Scientist: A phenylalanine juts from a helix of our target, a contact-dependent growth inhibition system immunity protein from Saccharibacter floricola.

The target sequence is MSKKFEEMKEFLDVYFCMDYDLFGENVDEIVKCYVYDAEENDIFRLSNELHTYLNDNSDDKNDILFNSIFDIHYCYKNYYINSGEFLRNVLGKLIFYRDQRLQEEVDAKKT

The starting nanobody, numbered sequentially rather than by an antibody scheme, is EVQLVESGGGVVQPGGSLRLSCVASRISSLLIVMAWYRQTPGNQRDWLATIFADGDTLYADSVKGRFTVSRDNAKNTVYLQMNSLRPEDTALYYCRDFYYGYWGQGTLVTVSS

Structure prediction before any mutation:
Amino acid sequence: MSKKFEEMKEFLDVYFCMDYDLFGENVDEIVKCYVYDAEENDIFRLSNELHTYLNDNSDDKNDILFNSIFDIHYCYKNYYINSGEFLRNVLGKLIFYRDQRLQEEVDAKKT
Amino acid sequence: EVQLVESGGGVVQPGGSLRLSCVASRISSLLIVMAWYRQTPGNQRDWLATIFADGDTLYADSVKGRFTVSRDNAKNTVYLQMNSLRPEDTALYYCRDFYYGYWGQGTLVTVSS
């Protein structure tokens, strides 16, 4: 079976499942919840997969391809024009909150 | 690969306003996440404000209600509107591209009578 985008598949299946509201009400809260629970290497691999996926695929075909690869229950079309906009928002939150967490860890070590 | 150019810094009186601009050489920098930071001599860069792909914004407590981040995708530009400026806002202001990891050169803001 295809092993492509396994970090994205696992992430979306867990955090954007039918019970996604257990993690937050919106992409911001859900991704923040993930980042503060995840290991650094998992965040890094997920970020790299998202970067690769978005660079390889144009926004004008993303919904057909996206739904052919991923089984997502969150209805992103209620808030985003397409899956590309949704994923760009996910990636932005991911890298911002990762950076915030790393800075907090650095600051804690200096004390 | 990506260049960020800040402008709009200068000398203003306390209580004054300035608008900073950050022009990105690629729109993809704006489509993910952009932020503003500032730095005073001898200190690390402080995060001020972030704007995300969907237009959502976050602010540091020190600038909430005084600073507003915005963007114009047609001009590949992110803005920082700074109002009610105080002497402690004197700093070198940077924009940052989180997606590619680039920083601009900085633009100096001096708040002094």
């Amino acid at each position: 079976m295809s092993k492509k985008f396994e970090e994205m598949k696992e992430f979306l299946d867990v955090y954007f499942c039918m019970d996604y509201d257990l993690f937050g009400e919106n992409v911001d809260e859900i991704v923040k919840c993930y980042v503060y629970d995840a290991e650094e290497n998992d965040i890094f691999r997920l970020s790299n997969e998202l970067h690769t996926y978005l660079n390889d695929n144009s926004d004008d075909k993303n919904d057909i391809l996206f739904n052919s690869i991923f089984d997502i229950h969150y209805c992103y079309k209620n808030y985003y024009i397409n899956s590309g906009e949704f994923l760009r928002n996910v990636l932005g939150k991911l890298i911002f909150y990762r950076d915030q967490r790393l800075q907090e860890e650095v600051d804690a070590k200096k004390t | 690969e990506v260049q960020l150019v800040e402008s709009g810094g200068g000398v203003v009186q306390p209580g004054g306003s300035l608008r900073l601009s950050c022009v990105a050489s690629r729109i993809s920098s704006l489509l993910i996440v952009m932020a503003w930071y500032r730095q005073t001599p001898g200190n690390q860069r402080d995060w001020l404000a972030t704007i995300f792909a969907d237009g959502d914004t976050l602010y540091a407590d020190s600038v909430k209600g005084r600073f507003t981040v915005s963007r114009d995708n047609a001009k590949n530009t992110v803005y920082l509107q700074m109002n009610s400026l105080r002497p402690e806002d004197t700093a070198l202001y940077y924009c940052r591209d989180f997606y590619y990891g680039y920083w601009g050169q900085g633009t100096l803001v001096t708040v002094s009578s």

Colleague: That phenylalanine is the target's F96, on a helical face running from R88 to D99. Every structure and binding effect here is a computed prediction, not a measurement.

Scientist: In the binder's CDR3, F98 lies against the target's I95, F96 and D99. Should I expect F to M at position 98 to leave binding intact, or alter it?

Colleague: The prediction is a shift for the better, so this becomes the working design. Methionine keeps F96 and D99 but gives up I95, and the binder's A53 leaves the target's R88. A flexible chain may fit more easily, though the contacts don't explain the gain.

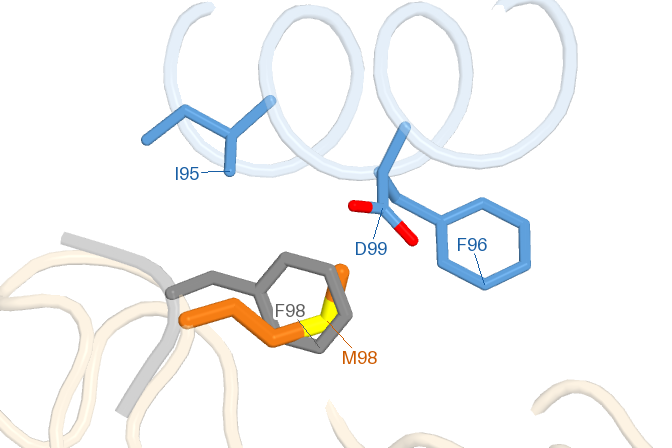
F to M at position 98 near the target's I95, F96 and D99, with the old side chain gray, the new one orange and target residues blue. Throughout, dashed lines are the polar contacts of just the one model drawn; some don't hold up in repeat predictions, and the text doesn't count them.

Scientist: F52 in CDR2 covers the target's G92, K93 and F96. With F to Y at position 52, plus M to Y at position 98 beside the target's F96 and D99, does the mutant bind more tightly?

Colleague: No, predicted binding is much weaker, and no reliable placement emerges. Either tyrosine could crowd the helix, but this pair can't tell us which.

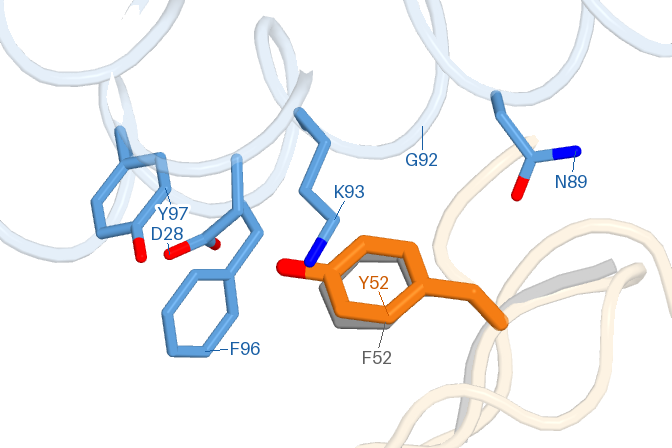
F to Y at position 52, laid onto the earlier pose, near the target's G92, K93 and F96.

Scientist: Consider R to H at position 96, where the binder's arginine forms a salt bridge with the target's D99. Does it raise, lower or preserve binding?

Colleague: It lowers predicted binding sharply. Histidine makes no lasting contact, and the binder's Q44 loses a hydrogen bond to the target's Q103. Shorter and mostly neutral, histidine is probably a poor partner for aspartate.

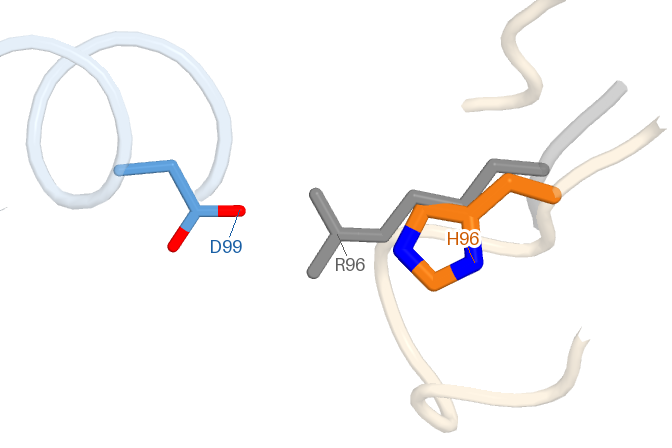
R to H at position 96, with the target's D99.

Scientist: I32 in CDR1 grazes the target's R88 and G92. I'm curious whether I to N at position 32 leaves the target more firmly bound.

Colleague: No, far less firmly in the model. Asparagine only brushes R88, and the binder's V33 comes away from the target's I95. Isoleucine may support the loop's shape in a way a polar residue can't.

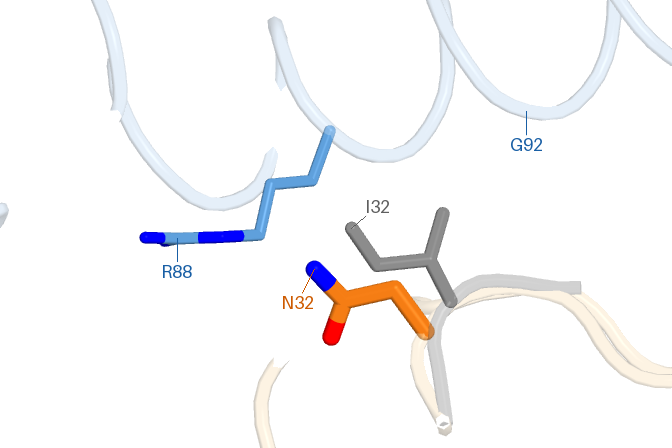
I to N at position 32, with the target's R88 and G92.

Scientist: Would F to I at position 52, replacing the ring over the target's G92, K93 and F96, improve our hit?

Colleague: No, it's a large predicted setback, with no dependable binding arrangement. Glycine leaves a flat patch on a helix, which a ring probably covers better than a branched chain.

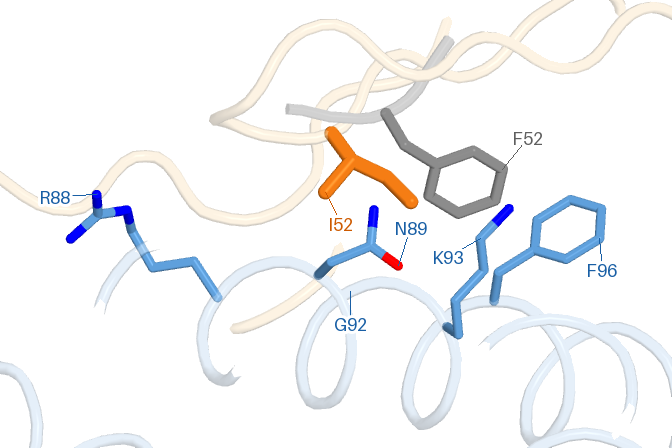
F to I at position 52, with the target's G92, K93 and F96.

Scientist: L58 in CDR2 rests on the target's F96. Is the mutant with L to K at position 58 predicted to be the better binder?

Colleague: Yes, predicted better, and we carry it forward. Lysine still lies along F96, and adds a salt bridge to the target's D28 and a hydrogen bond to its Y97. These seem to outweigh the like charge of the target's nearby K93 and the loss of binder contacts from Q44 to Q103 and from M98 to F96.

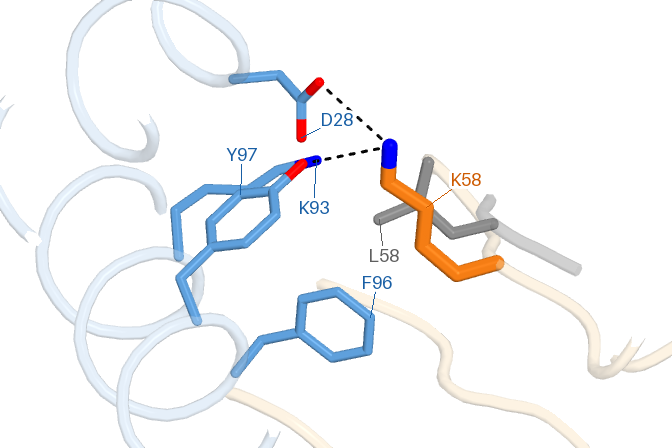
L to K at position 58, with the target's D28, K93, F96 and Y97.

Scientist: The binder's Y99 hydrogen-bonds to the target's H51 and leans on H51, L91 and I95. Should I expect binding to survive Y to W at position 99 together with F to N at position 52, over the target's G92, K93 and F96?

Colleague: Expect it to be far worse, with no convincing placement. Losing the ring at 52 is a plausible cause, given the isoleucine result, but tryptophan's own effect is unknown.

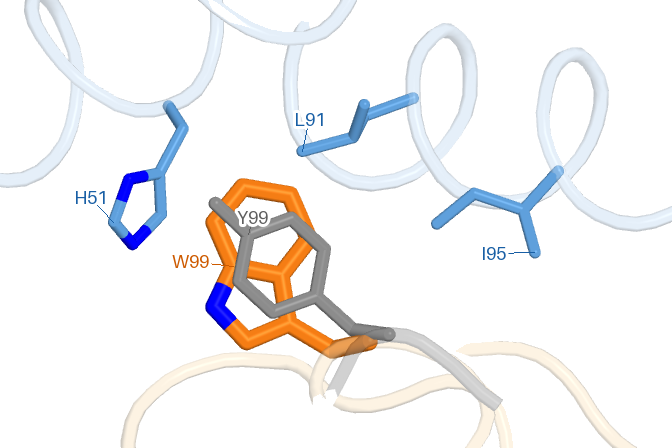
Y to W at position 99, laid onto the earlier pose, near the target's H51, L91 and I95.

Scientist: L30 in CDR1 skims the target's H51, N55 and R88. Does L to I at position 30 tighten binding?

Colleague: No, predicted binding is essentially unchanged, so leucine stays. Isoleucine just brushes R88. These peripheral contacts probably contribute little.

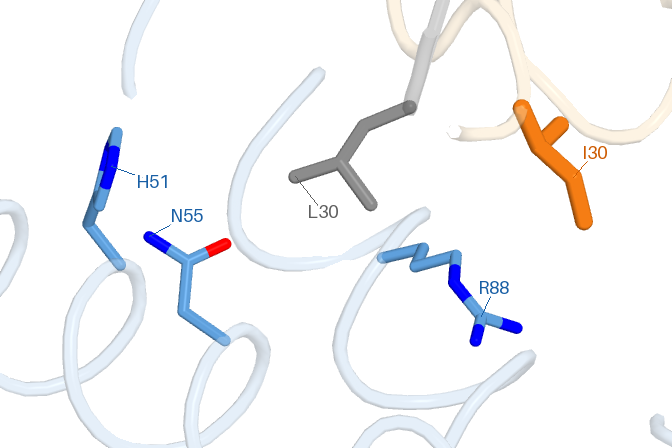
L to I at position 30, with the target's H51, N55 and R88.

Scientist: The binder's R96 now only just reaches the target's D99. Does R to K at position 96 raise, lower or preserve binding?

Colleague: It preserves it in the prediction, and we keep arginine. Lysine has no persistent contact, yet neither did histidine. Positive charge or a long, flexible chain may therefore matter more than a fixed salt bridge.

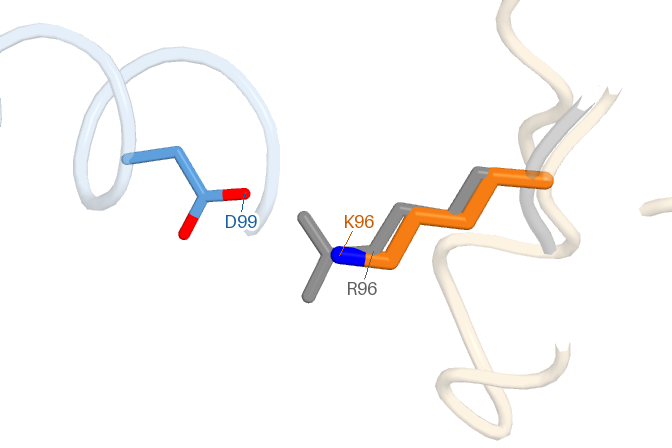
R to K at position 96, with the target's D99.

Scientist: What about F to Y at position 52 alone, against the target's G92, K93 and F96? Is the target held more firmly?

Colleague: No, the computed hold is far weaker. Tyrosine touches the same residues, but the binder's D54 trades a backbone hydrogen bond to the target's N89 for another kind, and its Y99 leaves the target's L91. Perhaps accommodating the hydroxyl nudges the interface out of place.

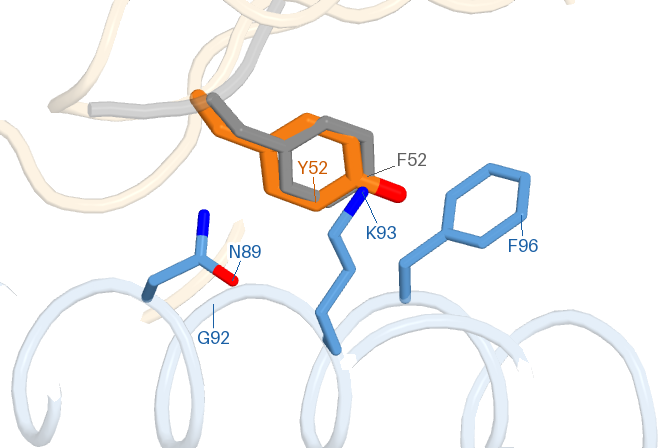
F to Y at position 52, with the target's N89, G92, K93 and F96.

Scientist: Would Y to S at position 99 improve our hit? That tyrosine hydrogen-bonds to the target's H51 and also contacts L91 and I95.

Colleague: No, it's predicted to be a lateral move, and isn't kept. Serine makes only glancing contact with H51 and I95, so the ring and its hydrogen bond appear dispensable.

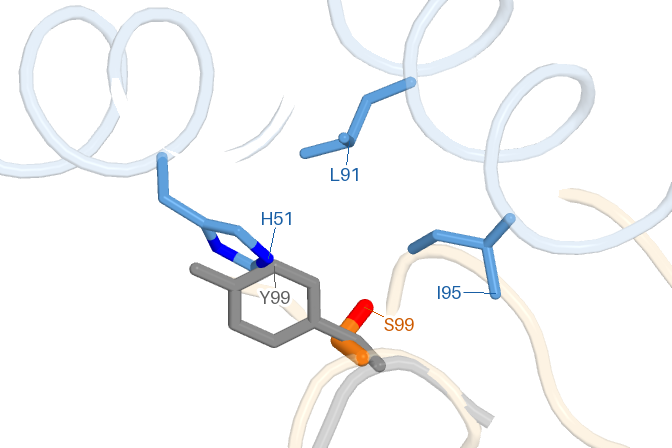
Y to S at position 99, with the target's H51, L91 and I95.

Scientist: The binder's T50 sits against the target's F96. Is the mutant with T to S at position 50 predicted to be better?

Colleague: No, predicted comparable, so threonine remains. Serine still meets F96, suggesting the methyl group adds little.

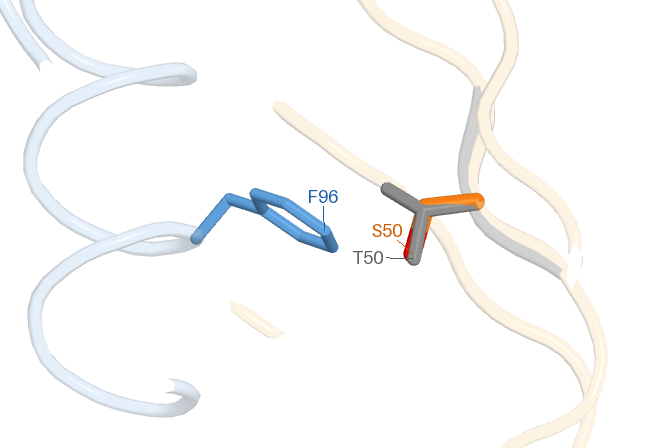
T to S at position 50, with the target's F96.

Scientist: The binder's A53 lightly touches the target's R88 and N89, while its Y99 meets H51, L91 and I95. Should I expect A to T at position 53 with Y to L at position 99 to alter binding?

Colleague: Yes, for the better by prediction, and both enter the working design. Threonine hydrogen-bonds to N89, while leucine nestles against H51, L91 and I95 without tyrosine's hydrogen bond. The new polar link or the hydrophobic fit could be responsible, but neither change appears alone.

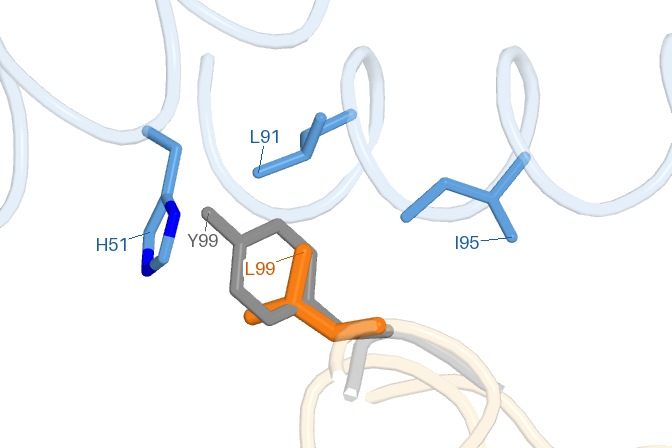
Y to L at position 99, with the target's H51, L91 and I95.

Scientist: D56 in CDR2 forms a salt bridge with the target's K93 but sits near the like-charged D28. Does D to W at position 56 make binding tighter?

Colleague: No, modelled binding is much weaker. Tryptophan lies against the target's N26 and D28, and the binder's D54 takes up a salt bridge with K93. That apparently doesn't make up for putting a bulky, neutral ring among charged residues.

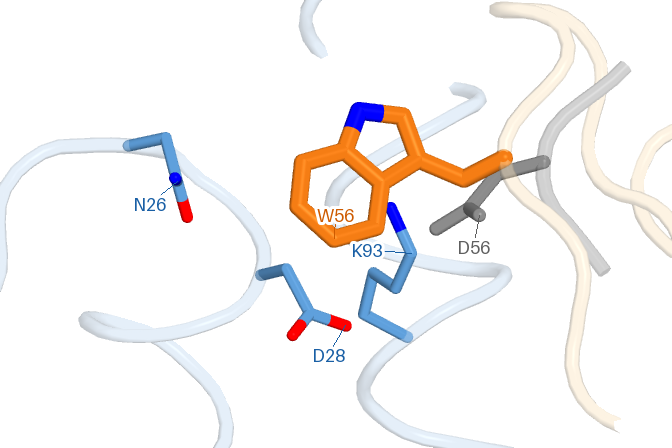
D to W at position 56, with the target's N26, D28 and K93.

Scientist: Consider T to I at position 53, where threonine hydrogen-bonds to the target's N89, with F to Y at position 52, over G92, K93 and F96. Does binding rise, fall or hold?

Colleague: It falls steeply in the prediction, leaving no trustworthy arrangement. Isoleucine can't make that side-chain hydrogen bond, but tyrosine at 52 is damaging by itself, so isoleucine's share is unclear.

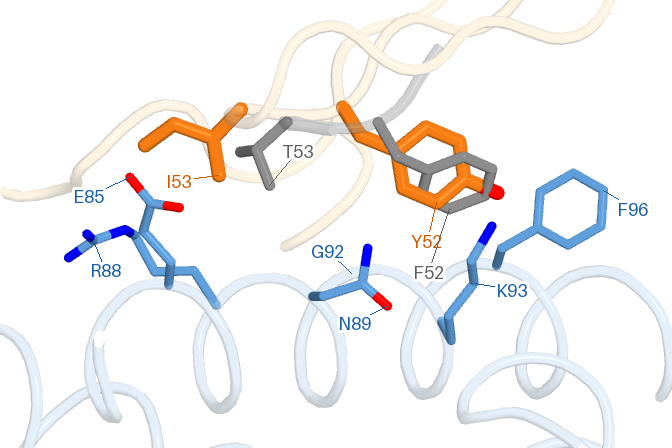
F to Y at position 52 and T to I at position 53, with the target's N89, G92, K93 and F96.

Scientist: The binder's L99 fits against the target's H51, L91 and I95. Does L to P at position 99 leave the target more firmly bound?

Colleague: No, much less firmly, as modelled. Proline retains only I95, while the binder's I32 gains L91 and its V33 loses I95. Since serine is tolerated with little contact, proline's backbone constraint is the likelier cause.

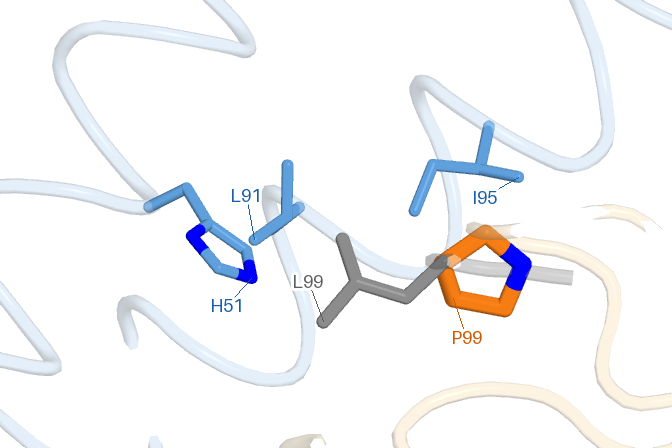
L to P at position 99, with the target's H51, L91 and I95.

Scientist: Which design comes out best overall?

Colleague: The one with T53, K58, M98 and L99. It is predicted to bind far better than the start, with a confidently modelled interface.

Its sequence is EVQLVESGGGVVQPGGSLRLSCVASRISSLLIVMAWYRQTPGNQRDWLATIFTDGDTKYADSVKGRFTVSRDNAKNTVYLQMNSLRPEDTALYYCRDMLYGYWGQGTLVTVSS

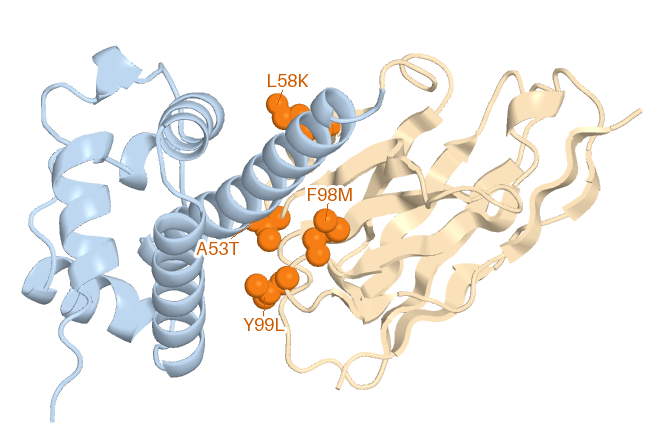
The whole final complex, with the target pale blue, the binder pale orange and side chains that differ from the start as orange spheres.

Scientist: So what does this target want from a binder?

Colleague: The predictions favor the binder's F52 over the target's G92, K93 and F96, with W47, T50 and K58 also gathered around F96 and V33 against G92 and I95. At the rim they favor complementary charges: the binder's K58 facing D28, its D56 facing K93, and arginine or lysine at 96 near D99.

They also favor isoleucine at binder position 32, methionine at 98, and the pairing of a hydrogen-bonding threonine at 53 with a hydrophobic leucine at 99. Positions 30 and 50 tolerate the conservative changes tried. The predictions argue against tyrosine or isoleucine at 52, asparagine at 32, tryptophan at 56, histidine at 96 and proline at 99.